# Changing an antibody Fv against a FeS cluster biogenesis protein

The target is the FeS cluster biogenesis domain-containing protein from Candidatus Pelagibacteraceae.

Target sequence: MNKEIKFTDKAIKQINNLLTQKDKGSFFRIAIKGGGCSGFKYDFSFDKNPKDEDLKFNNILIDKTSADLLKGSEIDYASELIGDSFKISNPQSKSSCGCGVSFSL

Starting Fv, numbered sequentially along each chain: VH: QVQLVESGGGVVRPGRSLRLSCAASGFTLSDYNMNWVRQAPGKGLEWVAYIKYDGSEKYYRDSVKGRFTISRDDSKNTLYLQMNSLRTEDTAVYYCARLADDVYIDIDLQREFHVWGLGTTVTVSS VL: DIVMTQSPLSLSVTPGEPASISCRSSQSVVDDDGLNFLDWYLQKPGHSPQLLIYLDDIRASGVPDRFSGSGSGTEYTLKISRVEAEDVGVYYCMQHYDDSSTFGQGTKLEIK

Co-folded model of the target and the binder:
């Protein structure tokens, strides 16, 4: 299984841009949480409190469980007129909702 | 450990050929686009060639086009540079490298997956 | 090929003082999405090059925040706010906008 998480150049740039709008010491957290129409959802938030178990890459945080579930995923960013969003292509995902932020395992 | 190790360098006369090898360890070479970069003695870095992860696209700097061929053997986890019709200006240390593409983050190392080899020396002199 | 021109080609700096390296491209290295395909590398003496900054202004993992990149279009700058002894080496800008990547000539940074 691929041990890597791929960020497109657009995704990395957008994360960096968002962080410049936040207080110094802020991190961009990517997490998989329960909920959503398919049972799990991707959650994007800002956080100042890295934990010892987090995967930390520059100013990006991913908790250990979420990192394991994101192995082999591609994280992209679509810049549209009114609906900008991160898009995750996850090979471990079996299905997703139409919004693109909920999935099942 | 992730590592790239070049070999096959040497001293040759102009007009001769050499084949450089780059052995990858700690990662699967067929997942990545790869490059050769060279550095003449006392000079700067110079990109030489690129190959796409599936081998479908190859690009070369103009000065080596038609003389050099980049290739990969995924079963051996190895990248190659076949250098024909060598010239004195091809004298350099040759690196294989994964250059800037999309950012891959190795979960275990928690850093960007960018790697350069140790280099192998090619000397072309009469 | 896109020509990358660095200035200065050599820099001698007192520890603790700032340094600035510029890089000019012969044509724009910005794509339709506004991404700046300009990276900075450091080659320390006796070592292979290492990535410092990518996409103009994003620091690679483990790179101290005293390093910063900025620029747009054809003009880019690497700044070191406070030079340290470990910063000695040759700095290269590199474009990867088109099919053939190109490096600048390099800027050698030395300590006074």
């Amino acid at each position: 299984m691929n041990k890597e998480i791929k960020f497109t150049d657009k995704a990395i740039k957008q994360i960096n841009n968002l962080l410049t709008q936040k207080d110094k010491g802020s991190f961009f957290r990517i997490a998989i949480k329960g909920g959503g129409c398919s049972g799990f959802k991707y959650d994007f938030s800002f956080d100042k409190n890295p934990k010892d178990e987090d995967l930390k890459f520059n100013n990006i945080l991913i908790d250990k469980t979420s990192a394991d579930l994101l192995k082999g995923s591609e994280i992209d960013y679509a810049s549209e007129l009114i609906g900008d969003s991160f898009k995750i292509s996850n090979p471990q995902s079996k299905s997703s909702c139409g919004c693109g932020v909920s999935f099942s395992l | 450990q992730v590592q790239l190790v070049e070999s096959g360098g040497g001293v040759v006369r102009p007009g001769r050929s050499l084949r450089l090898s780059c052995a990858a360890s700690g990662f699967t070479l067929s997942d990545y686009n790869m490059n050769w970069v060279r550095q003449a003695p006392g000079k700067g870095l110079e990109w030489v060639a690129y190959i796409k992860y599936d081998g479908s696209e190859k690009y070369y700097r103009d000065s080596v086009k038609g003389r050099f061929t980049i290739s990969r053997d995924d079963s051996k986890n190895t990248l190659y540079l076949q250098m024909n019709s060598l010239r004195t200006e091809d004298t350099a240390v040759y690196y294989c490298a994964r250059l800037a593409d999309d950012v891959y983050i190795d979960i275990d190392l928690q850093r960007e997956f960018h790697v350069w080899g140790l280099g192998t020396t090619v000397t072309v002199s009469s | 090929d896109i020509v990358m021109t660095q200035s200065p080609l050599s820099l001698s700096v007192t520890p603790g003082e700032p340094a600035s390296i510029s890089c000019r491209s012969s044509q724009s290295v910005v794509d339709d999405d506004g991404l700046n395909f300009l990276d900075w590398y450091l080659q320390k003496p006796g070592h292979s090059p290492q990535l410092l900054i990518y996409l103009d202004d994003i620091r690679a993992s483990g790179v101290p925040d005293r390093f910063s990149g900025s620029g747009s279009g054809t003009e880019y700058t690497l700044k070191i706010s406070r030079v340290e002894a470990e910063d000695v080496g040759v700095y290269y800008c590199m474009q990867h906008y088109d099919d053939s990547s190109t490096f600048g000539q390099g800027t050698k940074l030395e300590i006074k």

All structures and outcomes here come from comparing computed predictions, and none is measured.

## VL Asp57Glu

In the starting design, the first parent, VL Asp57 of CDR-L2 forms a salt bridge with target Lys13. Does lengthening it to glutamate weaken binding?

Result: Yes, it is predicted to, and the parent stays. The mutant has no reliable bound pose. The charge is unchanged, so side-chain length may matter here.

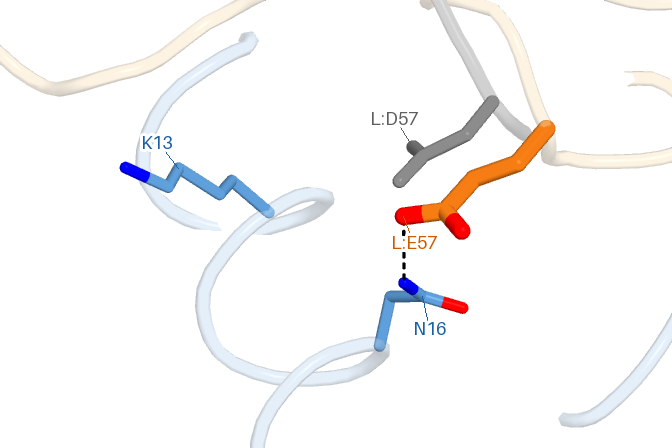
VL Asp57Glu, with the old side chain in gray, the new one in orange, and target Lys13 and Asn16 in blue. Only one of the repeated predictions is pictured each time, with dashes for its possible hydrogen bonds; the description keeps to bonds found in a majority of the models.

## VH Ile105Leu/Glu112Leu

In CDR-H3, VH Ile105 pairs its backbone with target Ile5 and rests against target Phe7 and Phe57. VH Glu112 also touches that Phe57. In which direction do two leucines push binding?

Result: Downward, in the prediction, so neither is kept. The Fv cannot be placed with confidence, and this pair alone cannot show which change is responsible.

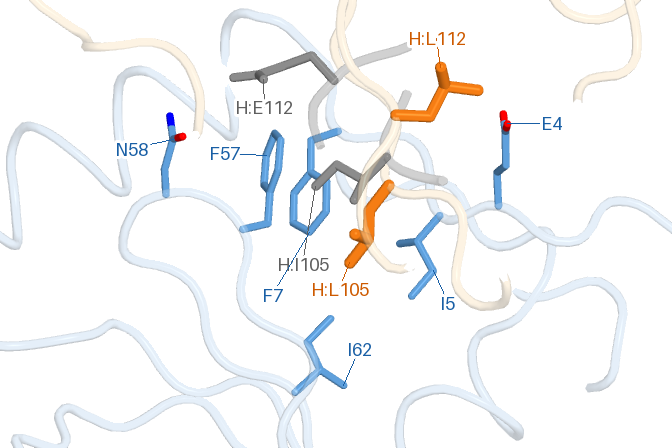
VH Ile105Leu/Glu112Leu near target Ile5, Phe7, Phe57 and Asn58.

## VH Asp106Arg/VL Asp33Lys

VH Asp106 lies near the like-charged target Glu4, while VL Asp33 in CDR-L1 forms a salt bridge with target Lys10. Does reversing both charges reduce affinity?

Result: Yes, predicted affinity falls sharply, and the parent stands. No dependable pose emerges. Repulsion between VL Lys33 and target Lys10 could outweigh any benefit from the arginine.

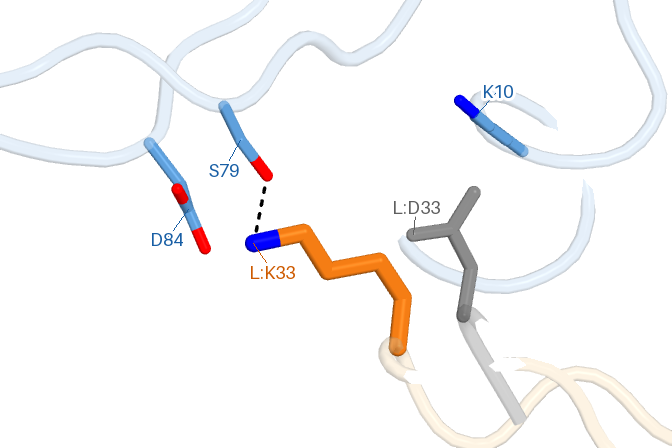
VL Asp33Lys with target Lys10, Ser79 and Asp84.

## VH Ile105Asp/VL Asp33Tyr

VH Ile105 lies against target Phe7 and Phe57, and VL Asp33 pairs with target Lys10. Does replacing them with aspartate and tyrosine, respectively, weaken binding?

Result: Yes, modelled binding is much weaker, and both changes are dropped. The pose is uncertain. Placing a charge among aromatic rings and removing a salt bridge are both plausible costs.

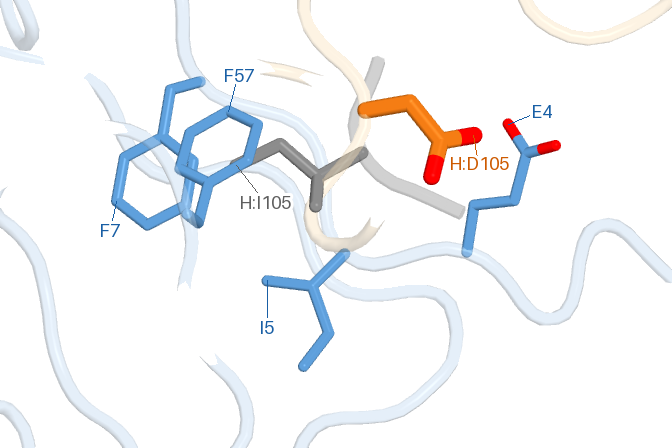
VH Ile105Asp beside target Ile5, Phe7 and Phe57.

## VH Glu112Val/VL Arg59Ala

VH Glu112 touches target Phe57, and VL Arg59 in CDR-L2 makes a backbone hydrogen bond to target Asn58. Which way do valine and alanine at these positions push binding?

Result: Steeply downward, by prediction, so the parent remains. There is no trustworthy pose to inspect. Alanine can still make a backbone bond, which suggests that one or both original side chains contribute something more.

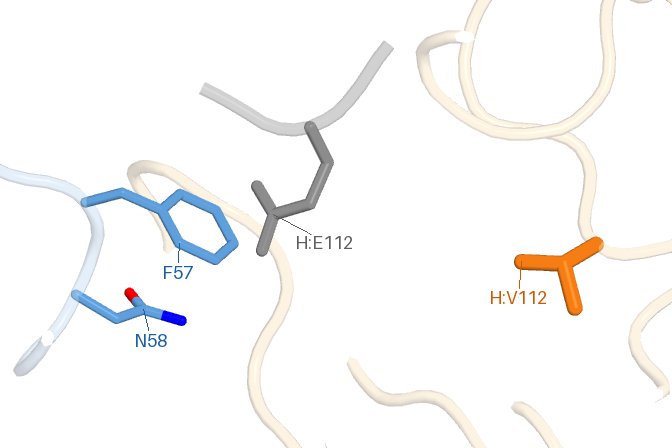
VH Glu112Val laid onto the parent's pose, near target Phe57 and Asn58.

## VL Tyr54Ser

VL Tyr54 is a framework residue that leans on target Ile12. Does shrinking it to serine reduce affinity?

Result: Yes, it greatly reduces computed affinity, and tyrosine stays. No convincing complex is found. Serine keeps a hydroxyl but lacks the ring, which probably supplies reach and a hydrophobic surface.

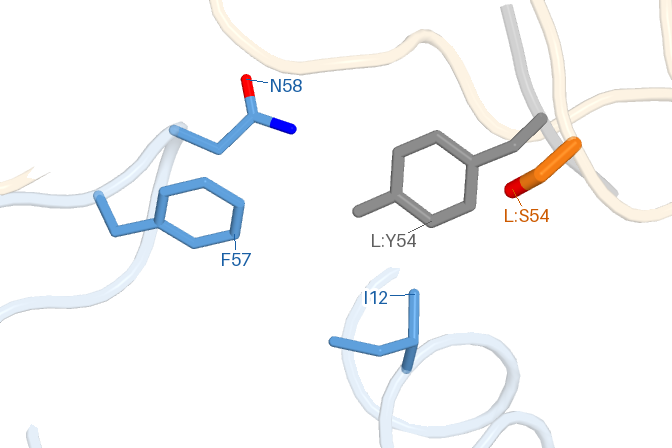
VL Tyr54Ser with target Ile12, Phe57 and Asn58.

## VL Asp56Glu/His96Arg

Neither VL Asp56 in CDR-L2 nor VL His96 in CDR-L3 touches the target consistently. Does changing them to glutamate and arginine weaken binding?

Result: No, it strengthens predicted binding, and this mutant becomes the parent. VL Glu56 forms a salt bridge with target Lys13, and VL Arg96 forms one with target Asp9, which VL Phe37 now also contacts. The longer side chains seem to bring complementary charges within reach, though their contributions cannot be separated.

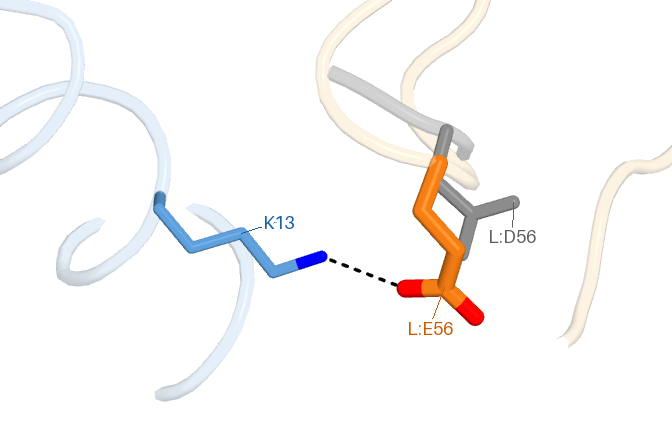
VL Asp56Glu beside target Lys13.

## VH Ile105Leu

VH Ile105, against target Phe7 and Phe57, now becomes leucine on its own. In which direction does this push binding?

Result: Nowhere; predicted binding stays about level, and the parent is retained. Leucine keeps both aromatic contacts and the backbone bond to target Ile5. This hints that VH Glu112Leu caused the earlier loss, although the parent has since changed.

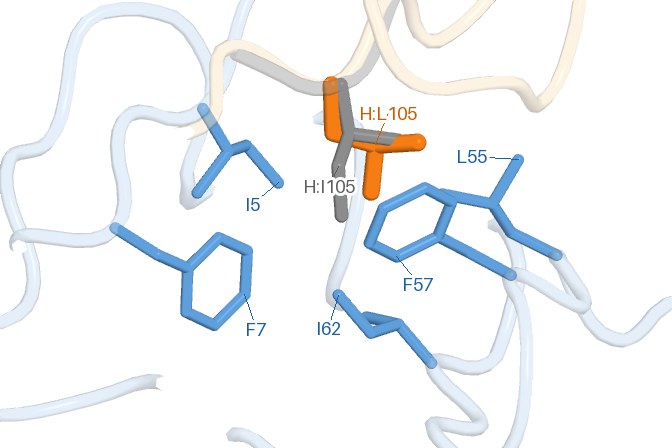
VH Ile105Leu among target Ile5, Phe7, Leu55 and Phe57.

## VH Ile105Phe

The same VH Ile105, next to target Phe7 and Phe57, is replaced by a bulkier phenylalanine. Does this reduce affinity?

Result: No, it raises modelled affinity, and the change is carried forward. VH Phe105 preserves the isoleucine's contacts and also reaches target Ile12. Elsewhere, VL Leu55 gains packing against target Lys13, while VH Tyr32 loses it against target Glu4. The ring probably fills the hydrophobic patch better than isoleucine or leucine.

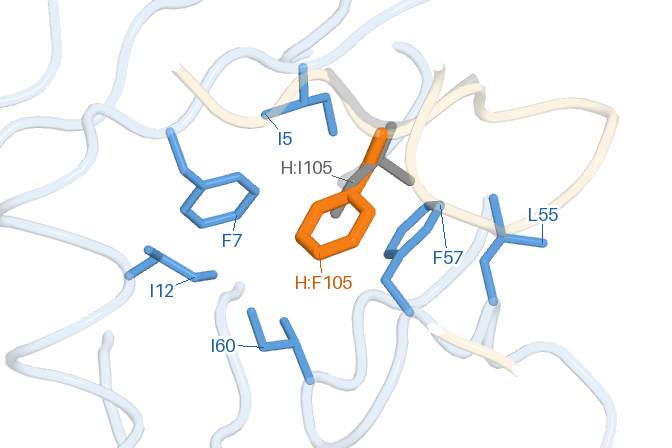
VH Ile105Phe among target Phe7, Ile12, Phe57 and Ile60.

## VL Phe37Leu

VL Phe37 in CDR-L1 sits against target Asp9. Does a leucine here weaken binding?

Result: No, binding is predicted to strengthen, making this the new parent. VL Leu37 only grazes target Asp9. VL Leu35 gains packing with target Lys13, and VL Leu55 shifts its packing from that lysine to target Ile12, which VL Tyr54 releases. The smaller side chain may let its neighbours settle more favorably.

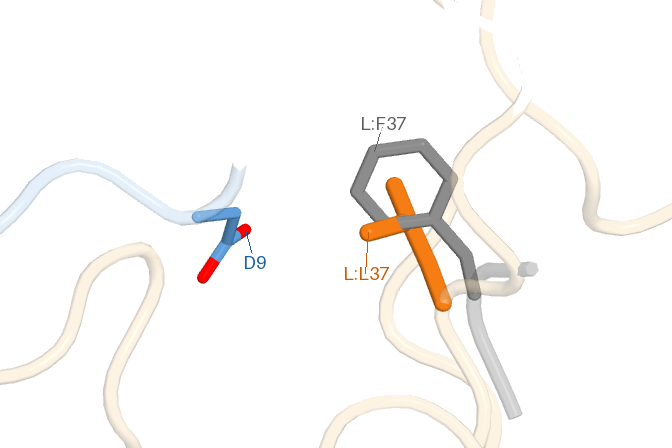
VL Phe37Leu next to target Asp9.

## VH Ile107Arg/VL Leu55Ile

VH Ile107 pairs its backbone with target Lys3 and contacts target Lys3, Ile5 and Lys71. VL Leu55 lies against target Asp9 and Ile12. Which way do arginine and isoleucine, respectively, push binding?

Result: Downward, as modelled, and the parent stays. VL Ile55 keeps the leucine's contacts. VH Arg107 gains a salt bridge with target Asp68, but loses the pairing with target Lys3 and approaches the like-charged target Lys71. VH Asp102 also loses contacts. Disturbance of CDR-H3 is the likelier cause, though it is not isolated.

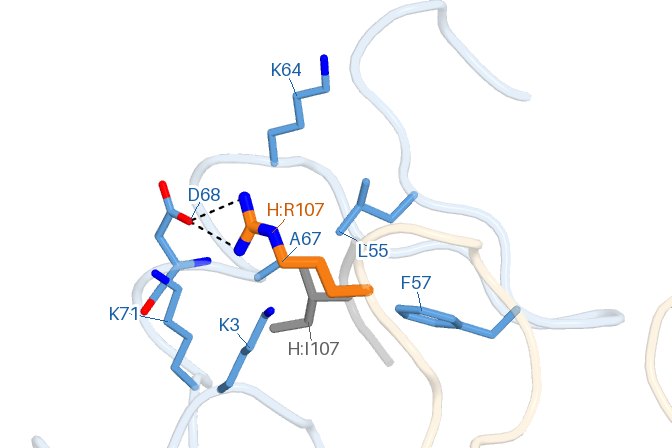
VH Ile107Arg with target Lys3, Leu55, Asp68 and Lys71.

## VH Gln110Arg/VL Leu35Glu

VH Gln110 touches target Leu55 and Phe57 and hydrogen-bonds to the backbone of target Lys56. VL Leu35 lies across target Asp9, Lys10 and Lys13. Does introducing arginine and glutamate here weaken binding?

Result: Yes, the predicted loss is large, and neither change is kept. The complex has no well-defined pose. Arginine may fit poorly in the glutamine's place, and glutamate may be repelled by target Asp9.

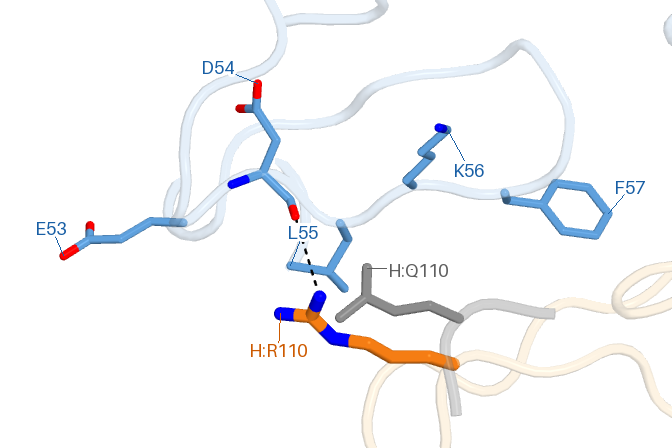
VH Gln110Arg near target Leu55, Lys56 and Phe57.

## VL Arg59Tyr/Arg96Lys

VL Arg59 makes a backbone hydrogen bond to target Asn58, and VL Arg96 pairs with target Asp9. In which direction do tyrosine and lysine, respectively, push binding?

Result: Far downward, in the prediction, so both arginines stay. VL Lys96 retains the salt bridge, but VL Tyr59 merely brushes target Asn58, and VL Leu55 loses its contact with target Ile12. A shifted CDR-L2 could be responsible, though lysine may also be an imperfect substitute.

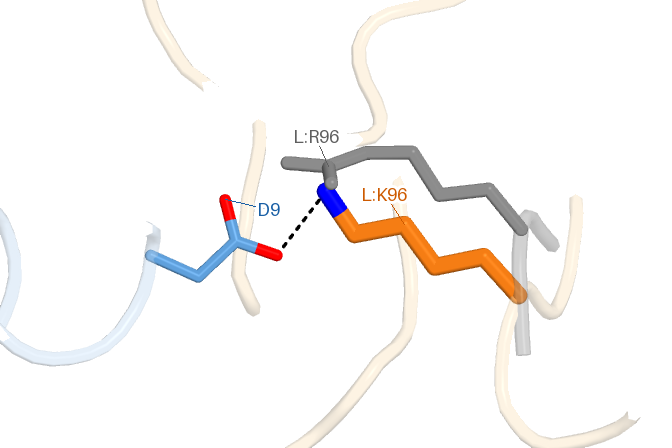
VL Arg96Lys beside target Asp9.

## VH Asp108Glu/Glu112His

VH Asp108 forms a salt bridge with target Lys3, and in this parent VH Glu112 hydrogen-bonds to target Asn58. Does changing them to glutamate and histidine reduce affinity?

Result: Yes, expected affinity drops a long way, and the parent stands. VH Glu108 keeps the bridge, while VH His112 trades the hydrogen bond for contact with target Phe57. VH Phe105 also comes away from target Phe7. Such losses may outweigh the packing gained by VH Ile107 and VL Tyr54.

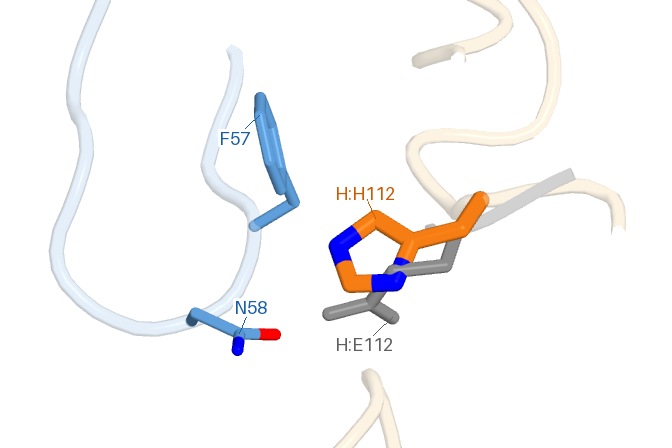
VH Glu112His with target Phe57 and Asn58.

## VH Asp101Glu

VH Asp101 in CDR-H3 has only marginal contact with target Asp9. Does extending it to glutamate weaken binding?

Result: No, predicted binding looks unaffected, and aspartate is retained. Glutamate makes equally little contact, so the extra length probably has nothing to act on.

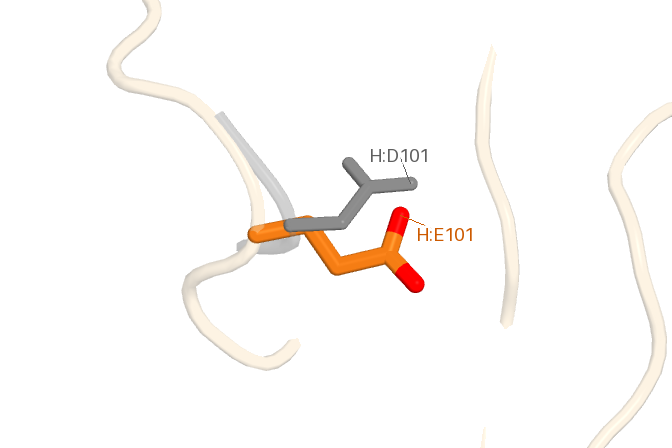
VH Asp101Glu, with no target residue close enough to be drawn.

## VH Ala100Pro/Asp102Gly

VH Ala100 has no consistent target contact. VH Asp102 forms a salt bridge with target Lys6, touches target Thr8 and bonds to the backbone of target Asp9, close to that residue's negative charge. Does substituting proline and glycine weaken binding?

Result: No, it strengthens computed binding, and both changes enter the parent. VH Pro100 makes no steady contact, and VH Gly102 only skims the target. However, VH Arg98 gains a salt bridge with target Glu4, and VH Asp101 a backbone hydrogen bond to target Lys6. Relief of charge repulsion, a reshaped loop or both may explain the gain.

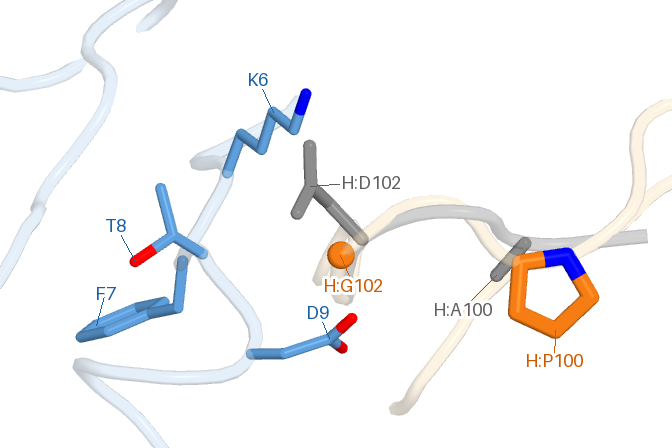
VH Ala100Pro/Asp102Gly alongside target Lys6, Phe7, Thr8 and Asp9.

## VH Arg98Gln

VH Arg98, at the base of CDR-H3, now pairs with target Glu4. Which way does a neutral glutamine push binding?

Result: Downward, by prediction, so arginine stays. Glutamine makes no lasting target contact, and the hydrogen bonds from VH Asp101 to target Lys6 and from VL Ser61 to target Asn58 disappear. The salt bridge probably helps hold the wider interface in place.

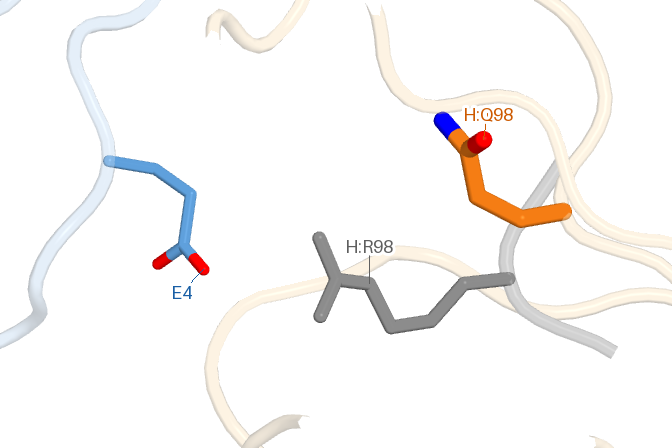
VH Arg98Gln near target Glu4.

## The final design and what the target wants

The best design overall carries VH Ala100Pro/Asp102Gly/Ile105Phe and VL Phe37Leu/Asp56Glu/His96Arg. It is predicted to bind far better than the starting Fv, with a confidently modelled interface.

Final Fv: VH: QVQLVESGGGVVRPGRSLRLSCAASGFTLSDYNMNWVRQAPGKGLEWVAYIKYDGSEKYYRDSVKGRFTISRDDSKNTLYLQMNSLRTEDTAVYYCARLPDGVYFDIDLQREFHVWGLGTTVTVSS VL: DIVMTQSPLSLSVTPGEPASISCRSSQSVVDDDGLNLLDWYLQKPGHSPQLLIYLEDIRASGVPDRFSGSGSGTEYTLKISRVEAEDVGVYYCMQRYDDSSTFGQGTKLEIK

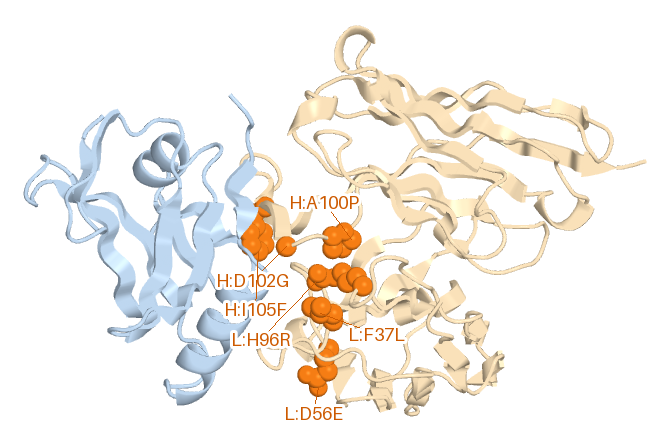
The final complex, with the target in pale blue, the Fv in pale orange and the side chains that differ from the start as orange spheres.

The predictions favor a CDR-H3 whose backbone pairs with target Phe7, Ile5 and Lys3 through the hydrophobic VH Val103, Phe105 and Ile107. At VH 105, an aromatic ring against target Phe7, Ile12 and Phe57 does better than isoleucine or leucine.

Around this core, they favor complementary charges with suitable reach. VH Arg98 meets target Glu4, VL Arg96 meets target Asp9, VL Asp33 meets target Lys10, and VL Glu56 and Asp57 share target Lys13. Near target Asp9, less contact can be better, as with leucine at VL 37, and glycine at VH 102 together with proline at VH 100.

The predictions argue against removing the VL Tyr54 ring, lengthening VL Asp57 or neutralizing VH Arg98. With less certainty, because these changes come in pairs, they favor keeping VH Glu112, VL Asp33 and VL Arg59, and avoiding charged side chains at VH 105, 107 and 110 and at VL 35.